# Tuning a minibinder against a NIPSNAP domain

Our target is a NIPSNAP domain-containing protein from a Deltaproteobacteria bacterium.

Target sequence: MFGWNRAIPGREGMAAELFAHTVNYYTQLKSSGQLESWEPVFLNRHGGDLNGFFLLKGTHEQLDTIMSSDEWVDLTMRAEQYLQGVGVITGYSGSVIPELMNRWTKTIPSQR

Starting binder: SLPGYPPAREYELKGDVLFHAVRLDDDTVYLVYDGYMRLVSKADFDRLVASKDPDFIESLFNR

A model of the two together, with the target as the first chain:
Amino acid sequence: MFGWNRAIPGREGMAAELFAHTVNYYTQLKSSGQLESWEPVFLNRHGGDLNGFFLLKGTHEQLDTIMSSDEWVDLTMRAEQYLQGVGVITGYSGSVIPELMNRWTKTIPSQR
Amino acid sequence: SLPGYPPAREYELKGDVLFHAVRLDDDTVYLVYDGYMRLVSKADFDRLVASKDPDFIESLFNR
């Protein structure tokens, strides 16, 4: 997840242009097989610190390669200049979840 | 910037309400309003620009 709160006041145009650039970047990553999928998510206004994010999906290796690249780092640094509350959160989803749940269950102590 | 699409622009609605937009493709426009963001259809964007209606943009951000 690449998330943010709101555009910094006075930088709304630059934030909009950065979004378009980011869409093009993720589109190229997907079309070249470097990323499995991506989608933007816009949260309803709720008064909290997260209002939008990109959900990126791929293997651990794909995502690690992307996030260590110069283009990713550069985009993140630009995002911090135009958006409040920029952050990256990693996690698991999809078909790996049943396997992870099975492994976790094996570690849970039994109670009589 | 996307090929064939304009850069981000500032728009004014009735009551001195401002928003920014950039066209992402033939059917999709990215809006920034009051610091929040949304993707809307080109048709909804065109209606917003033509009407200059501040209540309409609020409805786009409340759906």
């Amino acid at each position: 997840m690449f998330g943010w709160n709101r555009a910094i006041p006075g930088r709304e145009g630059m934030a909009a242009e950065l979004f378009a650039h980011t869409v093009n970047y993720y589109t190229q990553l997907k079309s070249s097989g470097q990323l499995e999928s991506w989608e933007p998510v816009f949260l309803n206004r709720h008064g909290g610190d997260l209002n939008g994010f990109f959900l990126l999906k791929g293997t651990h290796e794909q995502l690690d390669t992307i996030m260590s690249s110069d283009e990713w780092v550069d985009l993140t640094m630009r995002a911090e200049q135009y958006l409040q509350g920029v952050g990256v959160i990693t996690g698991y989803s999809g078909s790996v979840i049943p396997e992870l749940m099975n492994r976790w269950t094996k570690t849970i102590p039994s109670q009589r | 910037s996307l090929p064939g699409y304009p850069p981000a622009r500032e728009y004014e609605l009735k009551g001195d309400v401002l928003f920014h937009a950039v066209r992402l493709d033939d059917d999709t426009v990215y809006l920034v309003y009051d610091g929040y963001m949304r993707l809307v259809s080109k048709a909804d964007f065109d209606r917003l620009v033509a009407s200059k209606d501040p209540d309409f943009i609020e409805s786009l951000f409340n759906r």

Every structure and outcome we discuss is a computer prediction, with no laboratory measurement behind it.

## 1. L39→M

We begin with L39→M, which neither helps nor hurts predicted binding. On the binder's fourth strand, methionine keeps leucine's contacts with target F19 and F42 and also reaches P40. Either greasy side chain seems to serve, and the starting design remains our incumbent.

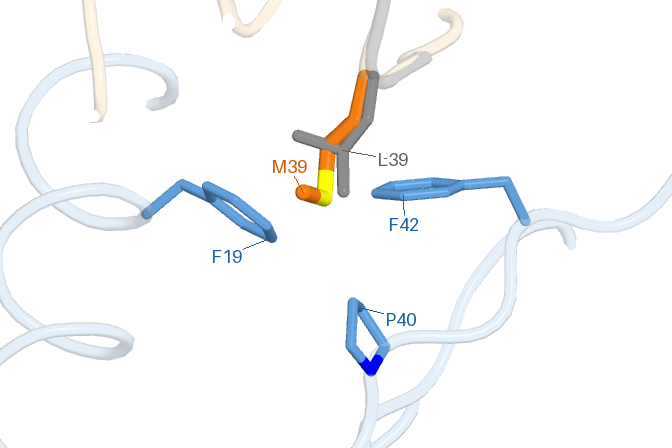
L39→M beside target F19, P40 and F42, with the old side chain gray, the new one orange and target residues blue. The close-ups each come from a single predicted structure, whose polar contacts are dashed; the text follows the consensus of the predictions, so the two can differ.

## 2. F61→Y

According to the prediction, the F61→Y variant binds worse than the incumbent. This phenylalanine in the binder's second helix only grazes target R45. With a hydroxyl added, the variant cannot be placed reliably, so the contacts offer no explanation.

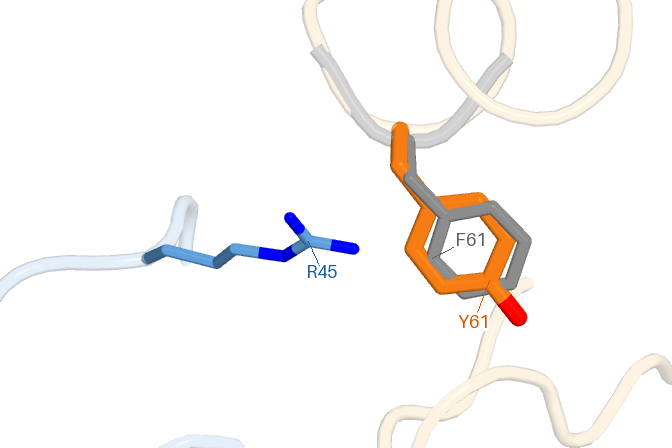
F61→Y near target R45.

## 3. Y33→F

What happens with Y33→F? Predicted binding stays put. Either ring, on the binder's third strand, just brushes target R45, so the hydroxyl appears dispensable. We keep the incumbent.

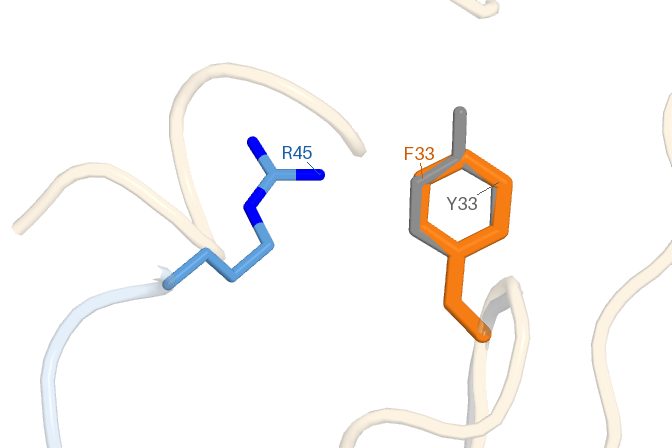
Y33→F near target R45.

## 4. G35→N

With G35→N, the modelled complex seems more loosely bound. The binder's loop glycine makes a backbone-to-backbone hydrogen bond with target A7. Asparagine may disturb that close approach, but its binding mode is too uncertain to tell.

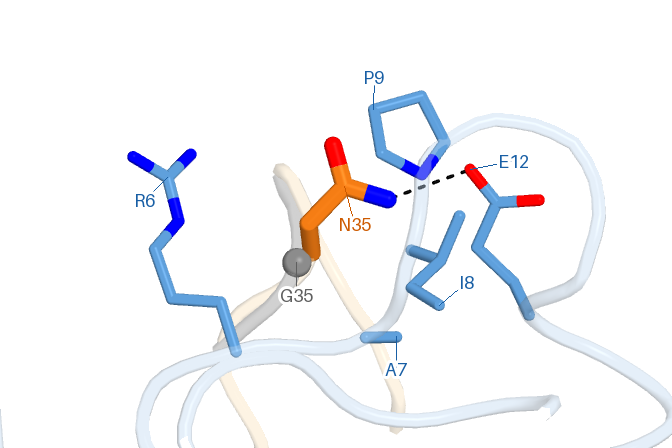
G35→N with target R6, A7, I8, P9 and E12.

## 5. L2→V

Next comes L2→V, which leaves computed binding about level. Leucine, in the binder's opening loop, has no consistent partner, while valine touches target A20, H21 and N24. New contacts need not bring a gain, and the incumbent stays.

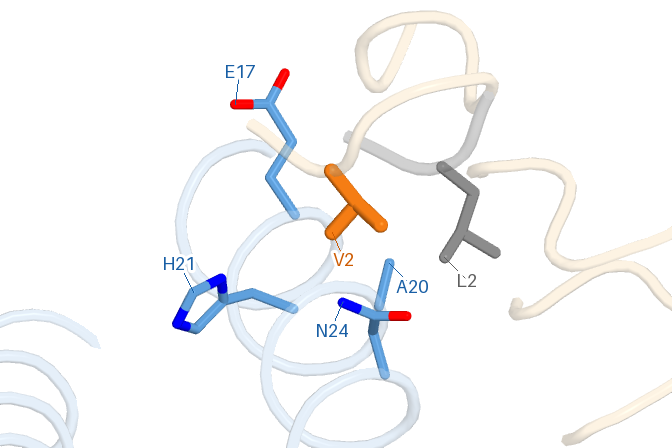
L2→V with target E17, A20, H21 and N24.

## 6. V32→A + R63→S

The V32→A + R63→S variant is predicted to bind worse, and its placement is uncertain. Binder V32, on the third strand, rests against target E12 and A16, while the terminal R63 skims target N44. Shrinking the valine could leave a gap, but we cannot separate the swaps.

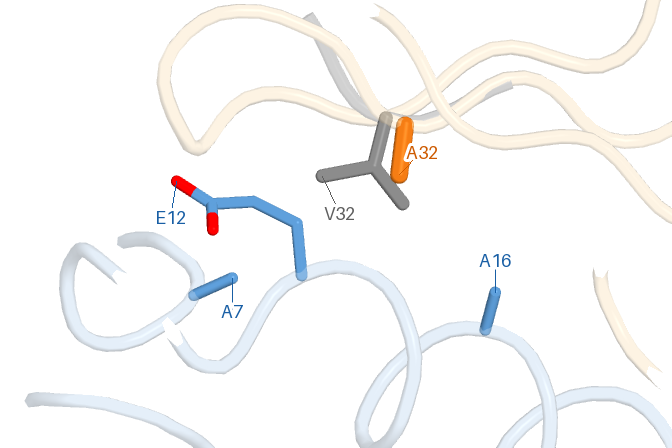
V32→A with target A7, E12 and A16.

## 7. D34→M + G35→E

Under D34→M + G35→E, expected binding holds steady. Binder M34 keeps the backbone hydrogen bond to target R6 but gives up aspartate's salt bridge. E35 loses glycine's bond to target A7 and leans on R6 instead. So this loop can do without glycine, at least in this pairing, though we carry neither swap forward.

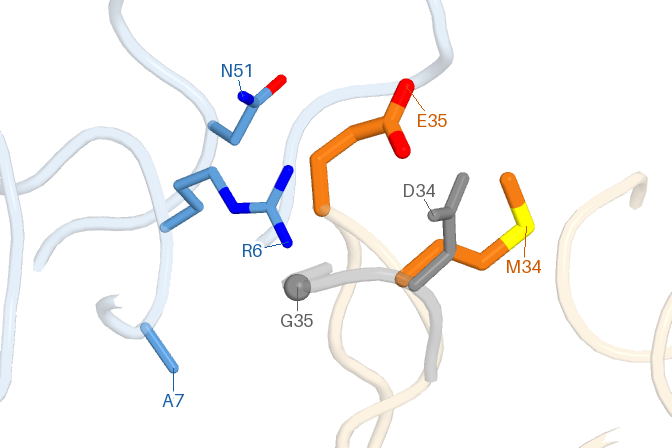
D34→M + G35→E with target R6, A7 and N51.

## 8. Y30→F

With Y30→F, the predicted complex seems more tightly bound. Both rings, on the binder's third strand, contact target A16, F19 and F42. That is a nonpolar patch, so removing the hydroxyl plausibly avoids the cost of burying a polar group. This is our new incumbent.

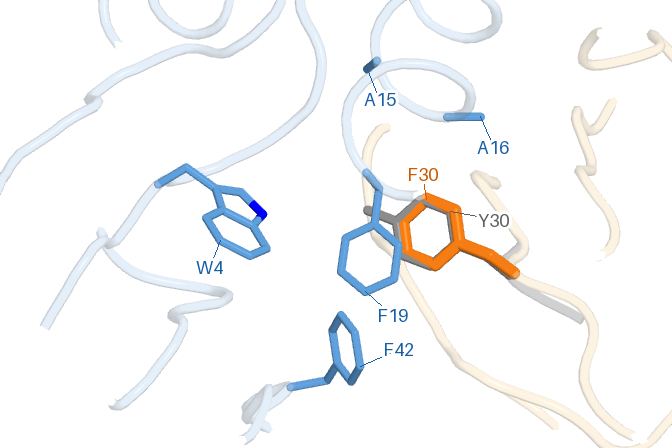
Y30→F with target W4, A15, A16, F19 and F42.

## 9. H20→Q + M37→L

Now take H20→Q + M37→L, which hurts predicted binding. On the binder's second strand, glutamine keeps histidine's contact with target E12 but loses G13. On the fourth, leucine holds target W4 and F42 while trading A7 for L83. Either loss could matter.

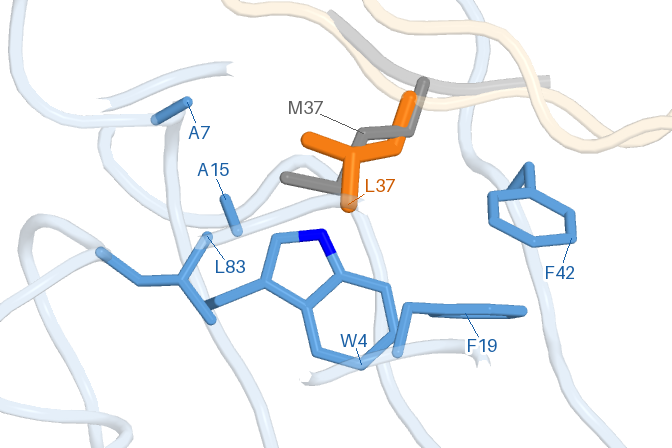
M37→L with target W4, A7, A15, F19, F42 and L83.

## 10. L24→K + G35→A

By the prediction, the L24→K + G35→A variant binds far worse, with no dependable placement. Lysine brings a charge to the binder's second strand, where leucine covers nonpolar target F19 and A20. Alanine may disturb the loop's hydrogen bond to target A7. Both are plausible causes.

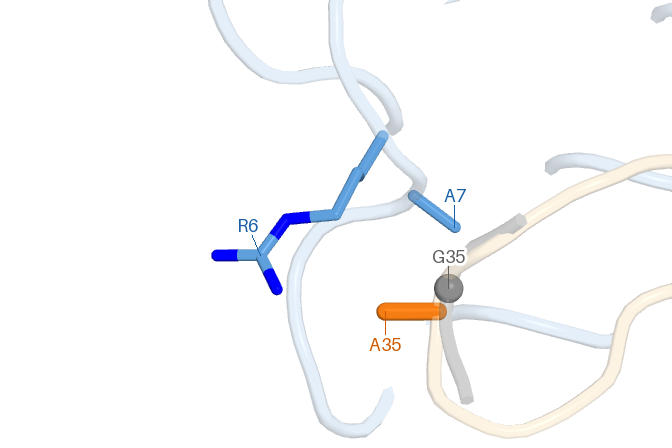
G35→A beside target R6 and A7.

## 11. A8→N

With A8→N, computed binding goes down. The binder's loop alanine nestles against target G13 and E17, with a backbone hydrogen bond to E17. Asparagine bonds to the G13 backbone instead and loses E17, while binder L2 and Y5 also shed contacts. Perhaps the larger side chain nudges the loop off the target's helix.

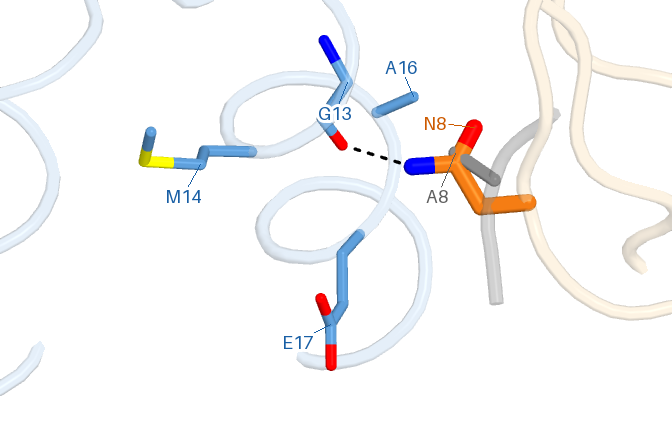
A8→N with target G13, M14, A16 and E17.

## 12. F30→L + M37→F

With F30→L + M37→F, the modelled complex seems tighter. Binder L30 keeps target A16 and F19 but lets go of F42. Binder F37 retains methionine's contacts with target W4, A7 and F42 and adds A15, F19 and L83. The ring appears to fill this hydrophobic pocket, with leucine perhaps making room. The pair goes forward as the incumbent.

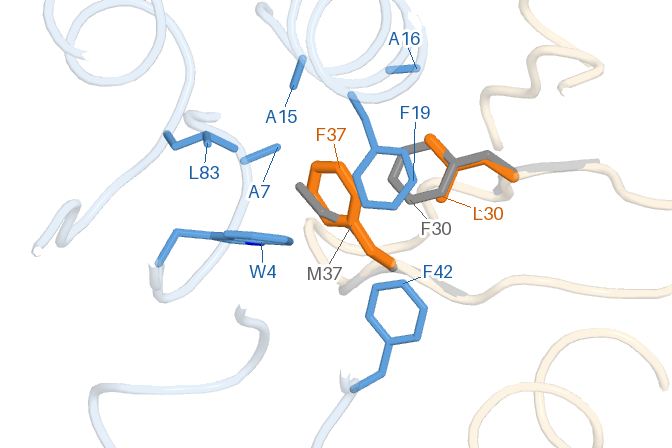
F30→L + M37→F with target W4, A7, A15, A16, F19, F42 and L83.

## 13. L24→F

The swap L24→F hurts predicted binding. The ring stays on target F19 but exchanges A20 for V23, and binder V22 loses A20 as well. I read this as too much bulk for a close fit against the target's helix.

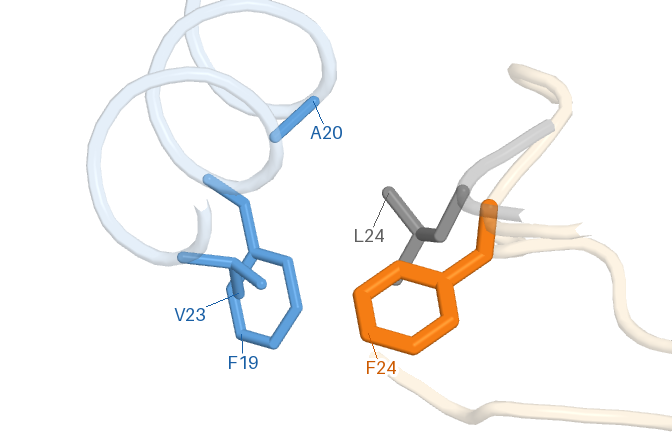
L24→F with target F19, A20 and V23.

## 14. P3→N

According to the prediction, the P3→N variant binds much like the incumbent. Proline in the binder's opening loop has no lasting contact, whereas asparagine hydrogen-bonds to target H21. Binder Y5 meanwhile trades target E17 for N24. The changes may cancel, and we keep proline.

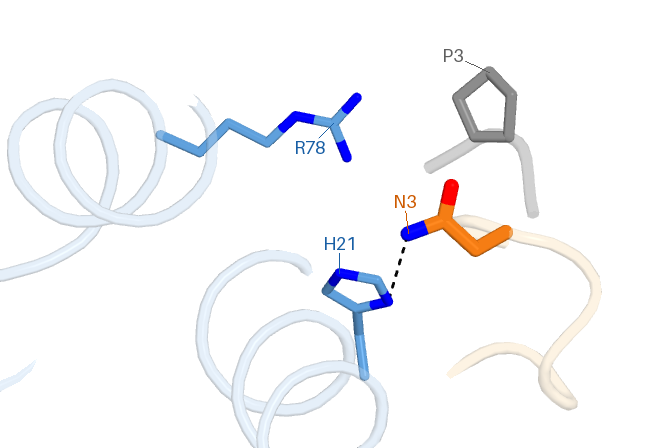
P3→N with target H21 and R78, the old binder laid onto the new pose.

## 15. L2→P + F56→Y

For L2→P + F56→Y, predicted binding rises sharply. In the incumbent, binder L2 now touches target M14 and Y82, with a backbone hydrogen bond to E17. Proline only grazes target A20, and binder S1 takes over the bond to E17. Position 56, in the binder's second helix, has no regular target contact with either ring.

Proline might stiffen the tail, or tyrosine might support the fold, but the contacts do not explain a gain this large. Both swaps enter the new incumbent.

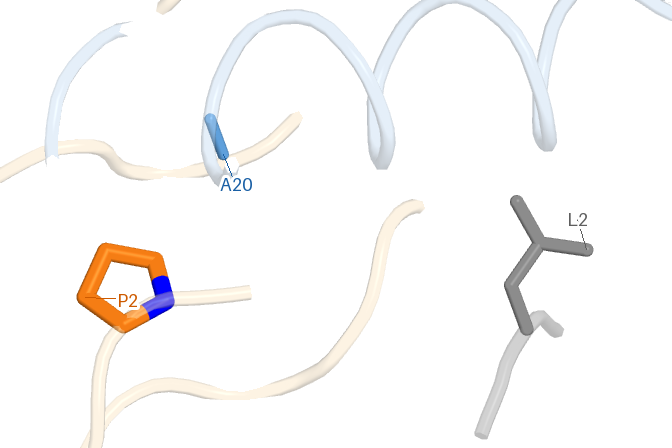
L2→P near target A20, the old binder laid onto the new pose.

## 16. S1→K

With S1→K, the modelled complex seems far looser. The backbone hydrogen bond from the binder's first residue to target E17 disappears, and lysine merely brushes target N24. You might expect lysine to pair with that glutamate, but the small serine apparently seats the tail better.

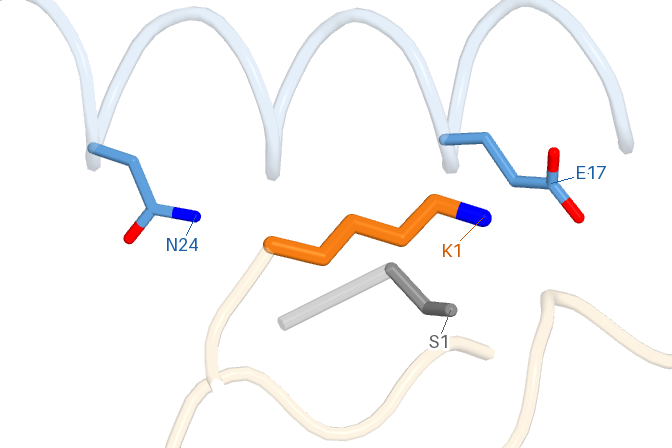
S1→K with target E17 and N24, the old binder laid onto the new pose.

## 17. L30→F

Returning to an earlier residue, L30→F greatly hurts predicted binding. The ring keeps target A16 and F19 and regains F42. But binder F37 now also occupies F19 and F42, so I suspect crowding. Phenylalanine beats tyrosine alongside M37, yet loses to leucine alongside F37.

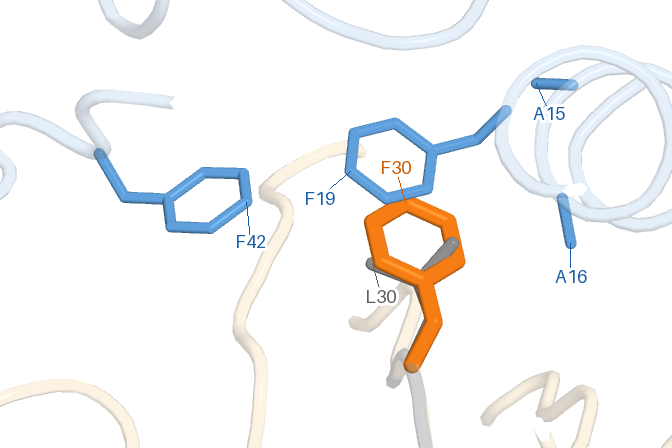
L30→F with target A15, A16, F19 and F42.

## 18. Y36→T + L39→F

The Y36→T + L39→F variant is expected to bind far worse. On the binder's fourth strand, threonine keeps target R6 and N51 but loses tyrosine's contact with R45. Phenylalanine adds target P40 to F19 and F42, as methionine does without penalty. Elsewhere, binder S1 loses its bond to target E17, D34 its salt bridge to R6, and F37 its contact with A7. The interface seems to shift, though neither swap can be singled out.

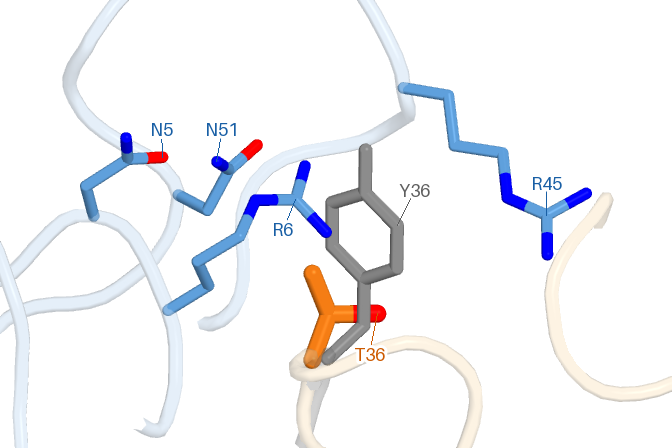
Y36→T with target N5, R6, R45 and N51.

## 19. E58→L

With E58→L, computed binding falls. The glutamate in the binder's second helix forms a salt bridge with target R45, which leucine cannot replace. Binder R63 gains a backbone bond to R45, but R38 loses its hold on target F42 and L43. The acid may help offset repulsion between binder R38 and target R45.

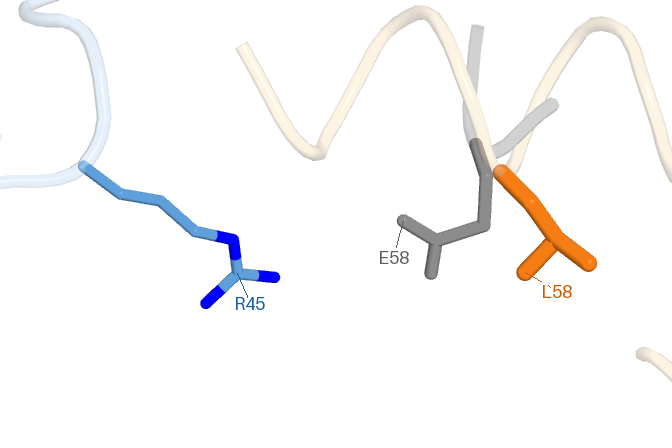
E58→L near target R45.

## What this target wants

Our best design is variant 15, carrying L2→P + Y30→L + M37→F + F56→Y relative to the start. It is predicted to bind far better than the starting design, with a confidently modelled interface.

Final binder: SPPGYPPAREYELKGDVLFHAVRLDDDTVLLVYDGYFRLVSKADFDRLVASKDPDYIESLFNR

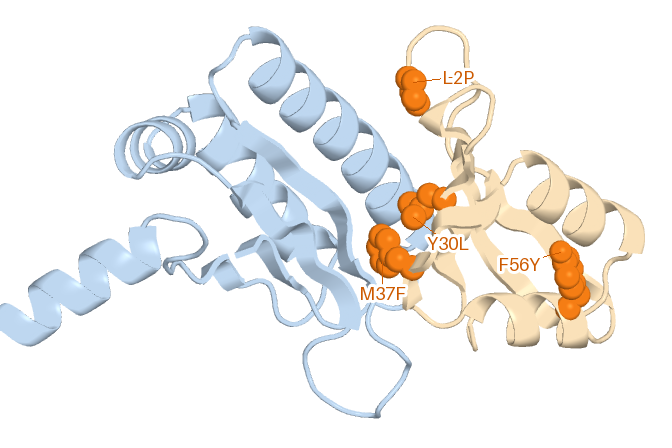
The whole final complex, target pale blue and binder pale orange, with side chains that differ from the start as orange spheres.

The predictions favor a hydrophobic center with carefully matched sizes. Binder F37 fills the pocket around target W4, F19, F42 and L83, flanked by leucine at 30 and leucine or methionine at 39. Binder V22, L24 and V32 lay medium aliphatic side chains along the target helix from E12 to A20, with H20 against target E12 and G13.

At the edges, they favor small residues at binder 1 and 8, whose backbones bond to target E17, and P2 together with Y56. Target R45 is best served by an acid at binder 58, with Y36 and N62 alongside. Binder D34 and G35 engage target R6 and A7, although that loop tolerates one paired replacement.

They argue against a ring at binder 24, a ring at 30 once F37 is present, lysine at 1, tyrosine at 61, and asparagine at 8 or 35. Around target F19 and F42, fit appears to matter more than extra contact.